Side-chain swaps in an antibody Fv against a Mesorhizobium DUF982 protein

A tyrosine on a helix is the landmark of this site, offering both an aromatic ring to pack against and a hydroxyl for hydrogen bonding. It belongs to our target, a DUF982 domain-containing protein from Mesorhizobium, and the binder is an antibody Fv. All the structures and outcomes here are computational predictions, and none comes from an assay.

The target sequence is: MHWFDRVSVREIATGQTRGVNSVEAAIEEMQTWPKVGPKLRAAYPVCYGVVAGEEGFTVEQARAAFVAAAKEAKVLRAE

The starting Fv is: VH: QVQLVQSGAEVKKPGASVKVSCKAFGYTFTLYGIHWVRQAPGQGLEWVGWIDPFSGATRYAQKFQGRVTMTRDTSISTAYMELSRLRSDDTAVYYCARMNHLLGSSFDSWGQGTMVTVSS VL: DIQMTQSPSSVSASVGDRVTIACQASQYIDDALNWYQQRPGKAPQLLIYAASSLYSGVPSRFSGSGSGTDFTLTINSLQPEDFATYYCQQSSLEPLTFGGGTKLEIK

Predicted starting complex, target first:
């Protein structure tokens, strides 16, 4: 697991707040979003790069990309 | 390297159910969604739905809601699609395909297809 | 839902020809458009993703272009193995949808 500081999002299926604390959980959550906009498109390579252990990708970059995608999807919640 | 291998052809009567399997090789099964796409004889491609192998969460196209169930067994890297209350217009080849979000959210690997024939 | 309109539905061409296939989305999809080749009796295979990116192992005679709603697949200098059916597919919004297909036949 590639852990990061919690990001709170609205689960589309339930409307409830979900705390996302890892790159793996971020990938899972992003896949539930039925629309793929440019921020989500950009987040996938960063998140998968971290999970694969590829050089040049950090957990902090993946978290930031996830936050940007969550804002685009209008599911990001305040901490 | 990446390979999806599906179960064999099925012949069913109207009202029956069919369950098609899709075994994945050569990649980490839980990181990529498995989608199901069907093709009636001489027709185009139709998206049925998908499963997240990590969580087991599913989403189905509206026309299949209530008749399709997608499941997986992560211990054997296998996804399943079950279609119930079959009718003659369900006759099609059913494909599983891997969703690759690194490649523009495209289906970069497909199973060989499973022919399901529904005849009275 | 996003409807994908593909044209022509069939085309007859000779080895060595250039063929252009069009795909139109019913709403804006940026570059979220993929192209597949399907040979008779076979599963579809990815050719082009993200409108214009060539999938690994696909010959350079295939190219894709477009963004927004209008997309094109071009096959330069057709080879015998290129006679197949081609599908576009949008990956912008569920439900994921395909064009009706273009059957490319040998003249």
């Amino acid at each position: 697991m590639h852990w990061f500081d919690r990001v709170s999002v609205r689960e589309i299926a339930t409307g409830q707040t979900r705390g996302v604390n890892s790159v793996e959980a971020a990938i899972e959550e992003m896949q539930t979003w039925p629309k793929v906009g440019p921020k989500l498109r950009a987040a996938y390579p960063v998140c998968y790069g971290v999970v694969a252990g590829e050089e040049g990708f950090t957990v902090e970059q993946a978290r930031a990309a996830f936050v940007a995608a969550a804002k685009e999807a209008k599911v990001l919640r305040a901490e | 390297q990446v390979q999806l291998v599906q179960s064999g052809a099925e012949v069913k009567k109207p009202g029956a159910s069919v369950k098609v399997s899709c075994k994945a090789f050569g990649y980490t099964f839980t990181l990529y969604g498995i989608h199901w796409v069907r093709q009636a004889p001489g027709q185009g491609l139709e998206w049925v739905g998908w499963i997240d192998p990590f969580s087991g969460a599913t989403r189905y196209a509206q026309k299949f809601q209530g008749r399709v169930t997608m499941t997986r067994d992560t211990s054997i890297s296998t996804a399943y699609m079950e279609l119930s209350r079959l009718r003659s217009d369900d006759t099609a080849v059913y494909y599983c395909a891997r969703m690759n979000h690194l490649l523009g959210s495209s289906f970069d690997s497909w199973g060989q297809g499973t022919m399901v024939t529904v005849s009275s | 839902d996003i409807q994908m309109t593909q044209s022509p539905s069939s085309v007859s061409a000779s080895v060595g020809d250039r063929v252009t296939i069009a795909c139109q989305a019913s709403q804006y999809i940026d570059d979220a458009l993929n192209w597949y080749q399907q040979r008779p009796g076979k599963a579809p295979q990815l050719l082009i993703y993200a409108a214009s990116s060539l999938y690994s192992g696909v010959p350079s005679r295939f190219s894709g272009s477009g963004s927004g709603t209008d997309f094109t697949l071009t096959i330069n200098s057709l080879q015998p193995e290129d006679f197949a059916t081609y599908y576009c597919q949008q990956s912008s919004l569920e439900p994921l949808t395909f064009g009706g297909g273009t059957k490319l036949e040998i003249k």

Residues are numbered sequentially along each chain, not by an antibody scheme. At the start, the heavy-chain loops cover a helical surface that includes target Glu28, Gln31, Thr32, Tyr44 and the landmark Tyr48. The light chain meets target Arg41 and the loop from Pro34 to Val36. We compare each design with the parent, meaning the best design so far.

The first design swaps light-chain glutamate 94 to tyrosine, and it scores below the parent. Glu94, in CDR-L3, rests against target Pro34, and their backbones share a hydrogen bond. With tyrosine there is no reliable model of the complex. Tyrosine has the same backbone groups, so the difficulty presumably lies in the bulky ring or the lost charge. Glutamate stays.

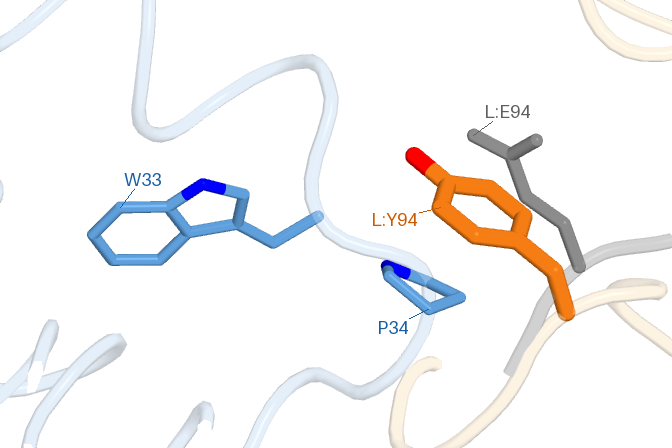
Light-chain glutamate 94 to tyrosine beside target Trp33 and Pro34, with the old side chain gray, the new one orange and target residues blue. Each close-up shows one of several predicted models, with close polar atoms joined by dashes; the discussion ignores those that don't recur across predictions.

Swapping light-chain serine 92 to glutamate is predicted to destabilize the complex greatly. Ser92, also in CDR-L3, hydrogen bonds backbone to backbone with target Val36, whereas the variant cannot be placed with confidence. An acid might seem a natural partner for nearby target Lys35 and Arg41, and the contacts do not explain why it fares so badly.

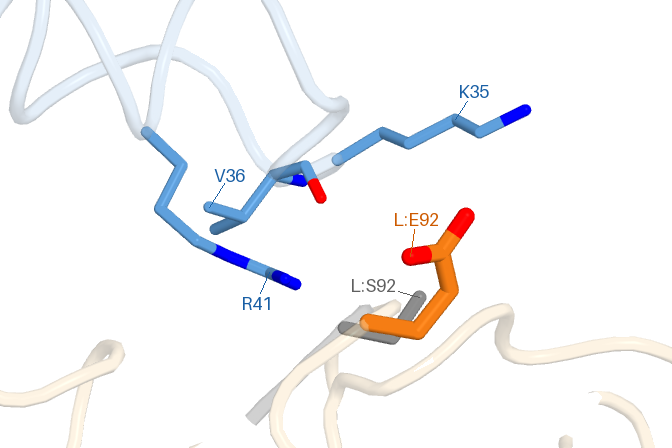
Light-chain serine 92 to glutamate, with target Lys35, Val36 and Arg41.

Next comes heavy-chain tryptophan 50 to histidine, and predicted binding is essentially unchanged. The large indole in CDR-H2 lies against target Gln31, which the smaller imidazole only grazes. That contact apparently contributes little. With nothing gained, the parent keeps its tryptophan.

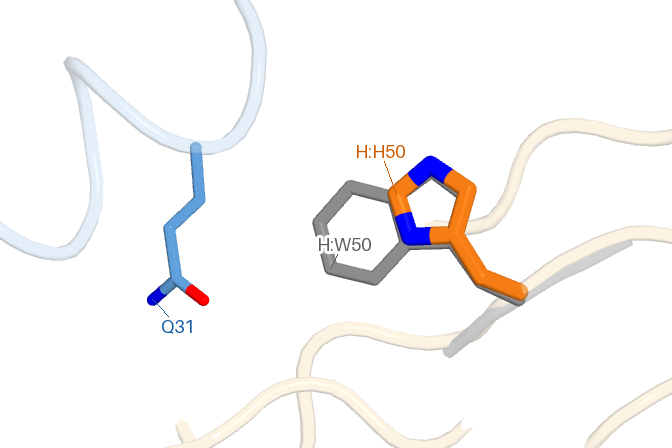
Heavy-chain tryptophan 50 to histidine, with target Gln31.

Heavy-chain leucine 102 to isoleucine, together with light-chain serine 92 to tyrosine, gives a better predicted binder. In CDR-H3, Leu102 touches target Pro45 and Tyr48, while isoleucine keeps only Tyr48. Light-chain Tyr92 preserves the backbone bond to target Val36 and adds packing against Lys35. Lysine has a long hydrocarbon stem that a ring can cover, which may account for the gain, though neither swap is tested alone. Both pass into the new parent.

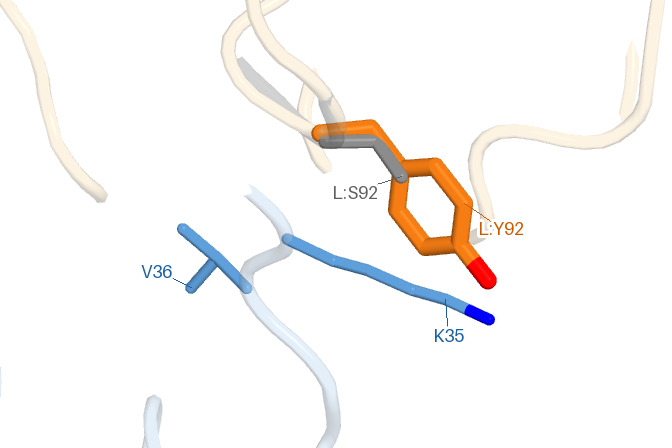
Light-chain serine 92 to tyrosine, with target Lys35 and Val36.

A design combining heavy-chain serine 55 to aspartate and heavy-chain arginine 59 to asparagine is far inferior by the score. In the parent's CDR-H2, Ser55 just brushes target Glu28, and Arg59 lies against target Thr32 and hydrogen bonds to its backbone. The variant has no dependable pose, so we must reason from chemistry. Aspartate would bring a negative charge toward Glu28, and asparagine may be too short to replace arginine. Neither is kept.

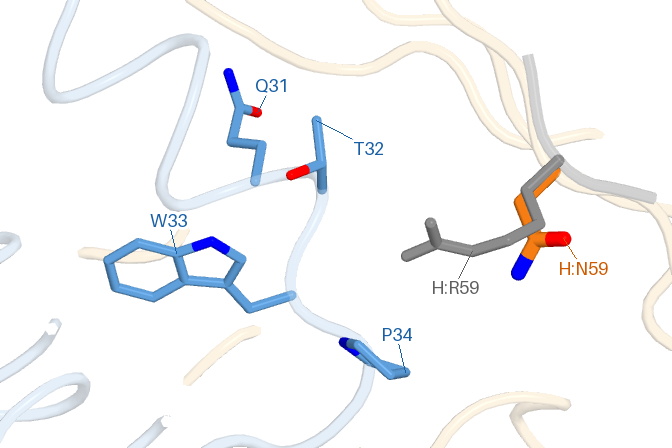
Heavy-chain arginine 59 to asparagine, laid onto the parent's pose, with target Gln31, Thr32, Trp33 and Pro34.

With heavy-chain histidine 101 to tryptophan and light-chain glutamate 94 to arginine, predicted binding is sharply reduced. His101, in CDR-H3, nestles against target Gln31 and Tyr44, while light-chain Glu94 holds target Pro34. How the variant would sit is uncertain. The larger ring could crowd the helices, and the charge reversal could be unwelcome near target Lys35, but we cannot separate these effects.

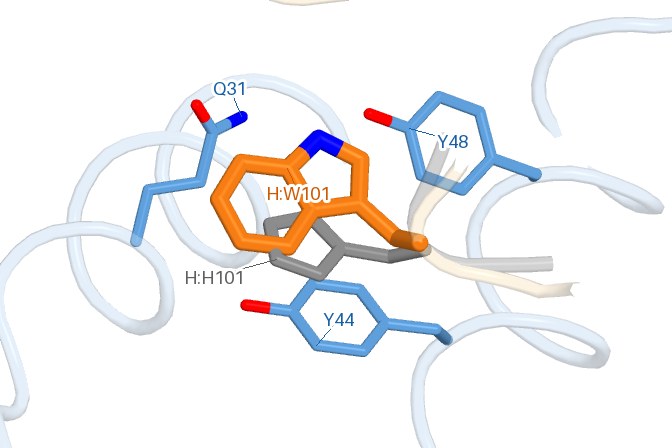
Heavy-chain histidine 101 to tryptophan, with target Gln31, Tyr44 and Tyr48.

The next design pairs heavy-chain histidine 101 to leucine with heavy-chain serine 105 to tryptophan, and it scores far below the parent. Leucine removes the ring that meets target Gln31 and Tyr44, and tryptophan adds considerable bulk where Ser105 only skims target Val36. No trustworthy complex emerges, and either change to CDR-H3 could be responsible.

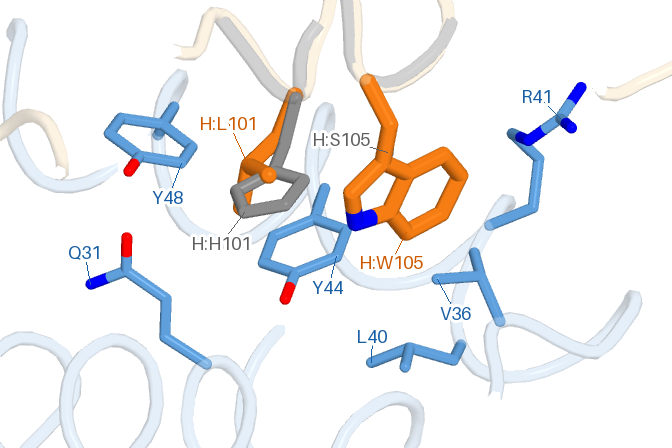
Heavy-chain histidine 101 to leucine and serine 105 to tryptophan, laid onto the parent's pose, with target Gln31, Val36, Arg41 and Tyr44.

Heavy-chain histidine 101 to leucine on its own makes a much poorer predicted binder. The packing on target Gln31 and Tyr44 again gives way to an uncertain pose, so this swap is damaging even without the tryptophan. Leucine is roughly the size of histidine, which suggests that the site needs the flat shape or polar nitrogens of the imidazole.

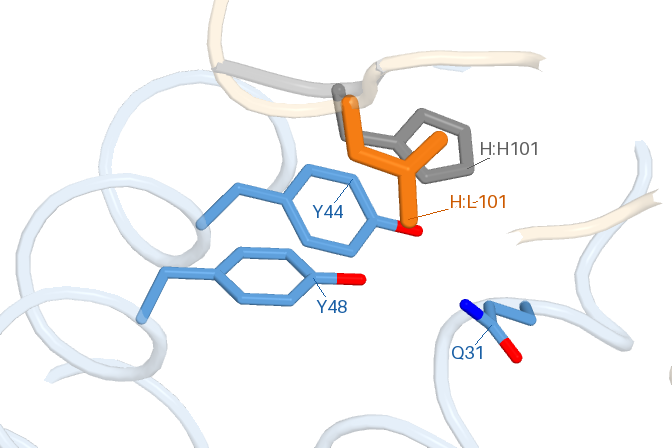
Heavy-chain histidine 101 to leucine, with target Gln31, Tyr44 and Tyr48.

Changing heavy-chain arginine 59 to leucine is predicted to destabilize the complex severely. Arginine touches target Thr32 and bonds to its backbone, whereas leucine makes no consistent contact with the target. A backbone carbonyl pairs with a hydrogen bond donor. Leucine has none in its side chain and the earlier asparagine is much shorter, so both reach and donor ability probably matter. Arginine stays.

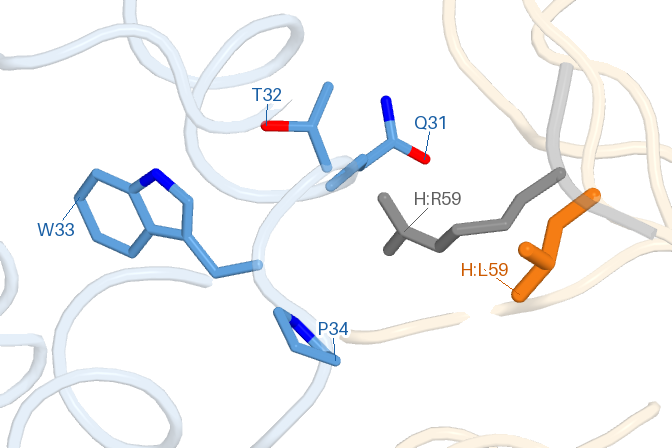
Heavy-chain arginine 59 to leucine, with target Gln31, Thr32, Trp33 and Pro34.

With heavy-chain glycine 33 to glutamine and heavy-chain phenylalanine 54 to tyrosine, predicted binding is greatly improved. Gly33, in CDR-H1, offers target Gln31 only a backbone hydrogen bond. Glutamine adds a side chain that packs against Gln31 and bonds to its backbone. In CDR-H2, Tyr54 lies on target Glu28 as phenylalanine does. Meanwhile, heavy-chain Trp50 and Arg59 lose their packing on target Gln31 and Thr32, respectively. Filling the space beside the glycine plausibly outweighs those losses, although the tyrosine may contribute too. This design becomes the parent.

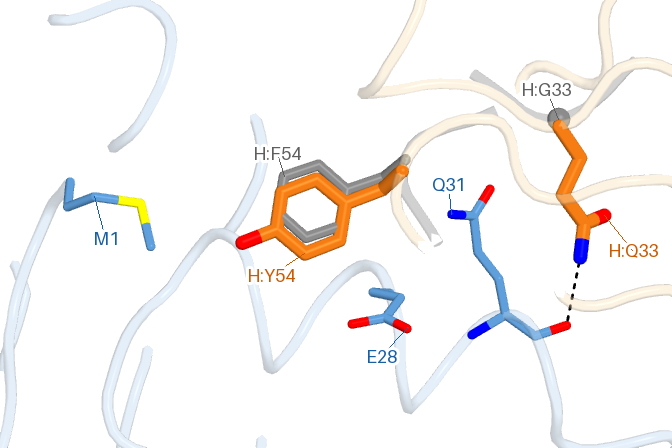
Heavy-chain glycine 33 to glutamine and phenylalanine 54 to tyrosine, with target Met1, Glu28 and Gln31.

Light-chain aspartate 31 to tryptophan scores far below this parent. The aspartate, in CDR-L1, forms a salt bridge with target Arg41, and tryptophan finds no lasting contact to replace it. Heavy-chain Leu31 also loses its packing against target Val51. A change felt on the other chain suggests that the salt bridge helps position the whole Fv. The swap is dropped.

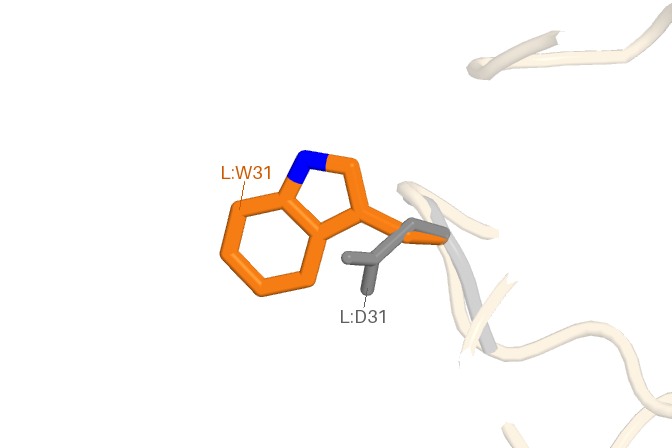
Light-chain aspartate 31 to tryptophan, with the parent laid onto the new pose and no target residue near enough to draw.

Combining heavy-chain serine 55 to aspartate with light-chain aspartate 31 to glycine yields a much poorer predicted binder. By now, Ser55 in the parent both touches target Glu28 and hydrogen bonds to it. Aspartate would replace that donor with a like charge, while glycine cannot form the salt bridge to target Arg41. Both are reasonable explanations, but the variant's placement is too uncertain to confirm either.

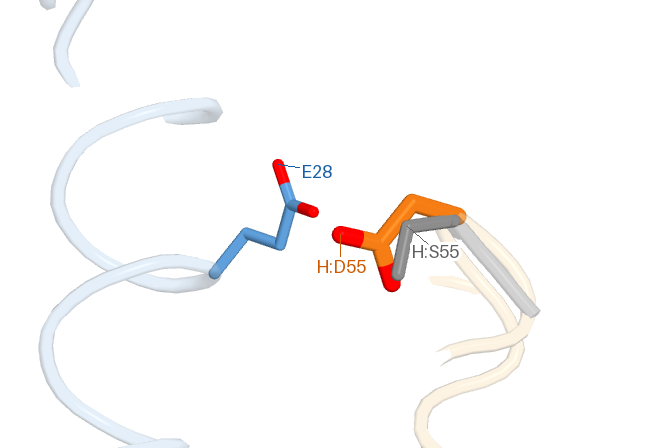
Heavy-chain serine 55 to aspartate, laid onto the parent's pose, with target Glu28.

Swapping heavy-chain aspartate 52 to serine is predicted to stabilize the complex. Asp52, in CDR-H2, holds its negative charge close to target Glu28, whereas serine makes a hydrogen bond to that residue. Since this is a single swap, it earns the credit, most likely because it turns a repulsion into an attraction. Ser52 is carried forward.

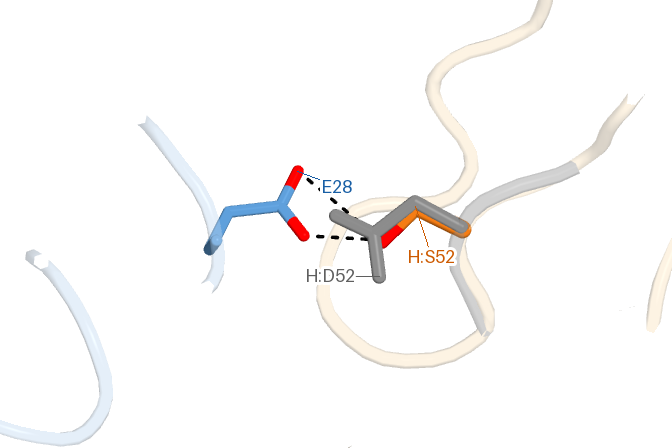
Heavy-chain aspartate 52 to serine, with target Glu28.

A design with heavy-chain glutamine 33 to histidine and light-chain tyrosine 92 to leucine is superior by the score. His33 still packs against target Gln31 and bonds to it through its own backbone, but it trades the side-chain bond to the Gln31 backbone for one to target Glu28. Leu92 keeps the packing on target Lys35 and the backbone bond to Val36, so those contacts need no aromatic ring. The Glu28 bond may explain the gain, though the swaps are not separated. Both join the parent.

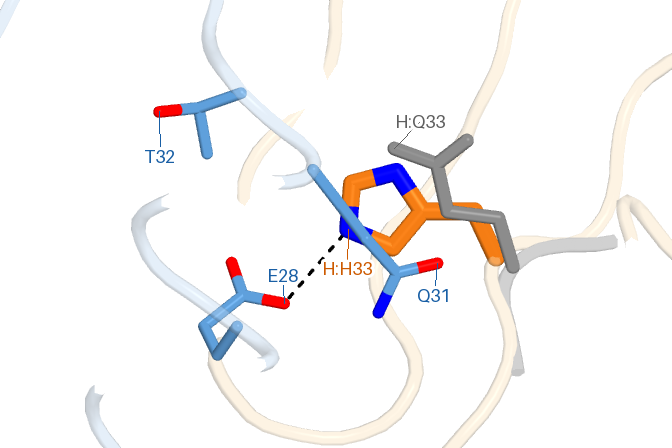
Heavy-chain glutamine 33 to histidine, with target Glu28, Gln31 and Thr32.

When heavy-chain histidine 101 to phenylalanine accompanies light-chain leucine 93 to tyrosine, predicted binding is greatly reduced. In the parent, His101 meets target Gln31 and Tyr44, and Leu93 of CDR-L3 lies along target Lys35. The variant settles into no convincing arrangement. Phenylalanine is flat like histidine but larger and nonpolar, and a penalty would fit the other swaps at this position. Still, this design cannot rule out the tyrosine.

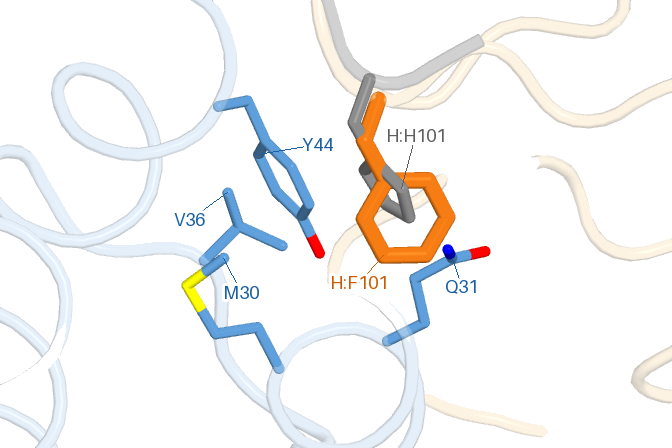
Heavy-chain histidine 101 to phenylalanine, with target Met30, Gln31, Val36 and Tyr44.

Heavy-chain tyrosine 32 to histidine plus heavy-chain serine 52 to tyrosine is far inferior by the score. His32, in CDR-H1, retains the contact with target Tyr48, but Tyr52 presses against target Glu28 without serine's hydrogen bond. Heavy-chain His33 loses its bonds to target Glu28 and Gln31, and heavy-chain Leu31 loses its backbone bond to Gln31. New packing of heavy-chain Ile102 on target Pro45 does not compensate. The bulk of Tyr52 may pry the polar network apart, though His32 could share the blame.

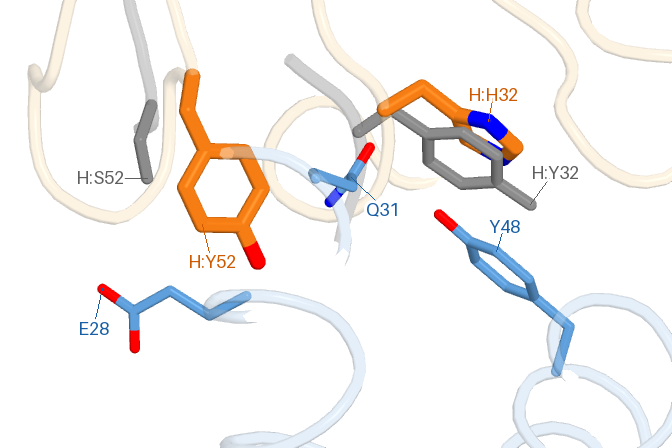
Heavy-chain serine 52 to tyrosine and tyrosine 32 to histidine, with target Glu28, Gln31 and Tyr48.

Pairing heavy-chain histidine 33 to threonine with light-chain leucine 93 to tyrosine leaves predicted binding about the same. Thr33 keeps the backbone bond and packing with target Gln31 but gives up the bond to Glu28. Tyr93 covers target Pro34 as well as Lys35, and heavy-chain Tyr54 gains contact with target Ala25, so gains and losses may cancel. Tolerance of Tyr93 here also points toward heavy-chain Phe101 as the likelier problem in the earlier pair. The parent stands.

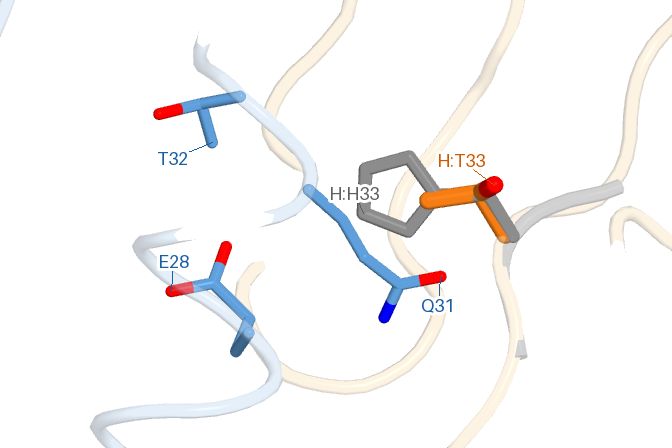
Heavy-chain histidine 33 to threonine, with target Glu28, Gln31 and Thr32.

The best design overall therefore differs from the start by heavy-chain His33, Ser52, Tyr54 and Ile102 and light-chain Leu92. It is a far better predicted binder than the starting Fv, and its interface is modelled with confidence.

Its sequence is: VH: QVQLVQSGAEVKKPGASVKVSCKAFGYTFTLYHIHWVRQAPGQGLEWVGWISPYSGATRYAQKFQGRVTMTRDTSISTAYMELSRLRSDDTAVYYCARMNHILGSSFDSWGQGTMVTVSS VL: DIQMTQSPSSVSASVGDRVTIACQASQYIDDALNWYQQRPGKAPQLLIYAASSLYSGVPSRFSGSGSGTDFTLTINSLQPEDFATYYCQQSLLEPLTFGGGTKLEIK

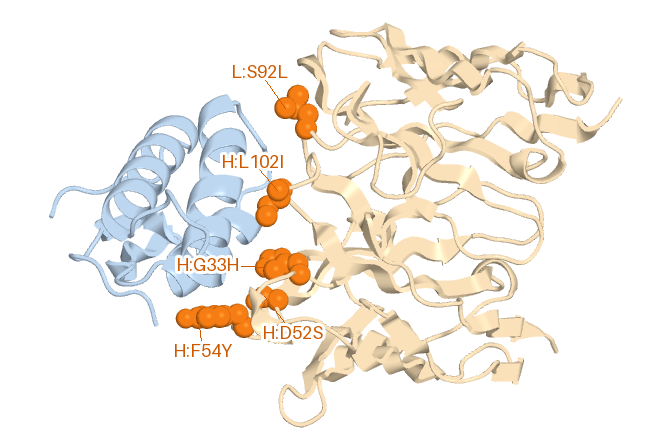
The whole final complex, with the target pale blue, the binder pale orange and side chains that differ from the start as orange spheres.

Around target Glu28, the predictions favor hydrogen bond donors, supplied by heavy-chain Ser52, Ser55 and His33, with the ring of Tyr54 alongside. Heavy-chain position 33 appears to suit a polar side chain that packs against target Gln31. The predictions also favor keeping heavy-chain His101 against target Gln31 and Tyr44, heavy-chain Arg59 reaching the target Thr32 backbone, and light-chain Asp31 paired with target Arg41.

Packing and backbone bonds complete the modelled interface. Heavy-chain Leu31, Tyr32 and Ile102 gather around target Tyr48. Along the target loop from Pro34 to Val36, leucine or tyrosine serves at light-chain positions 92 and 93, and glutamate is the best residue tried at 94.

The predictions disfavor acids at heavy-chain 52, light-chain 92 and probably heavy-chain 55, and they hint against bulk at heavy-chain 52. They also warn against trading the polar side chains of heavy-chain Arg59 and His101 or light-chain Asp31 for hydrophobic ones.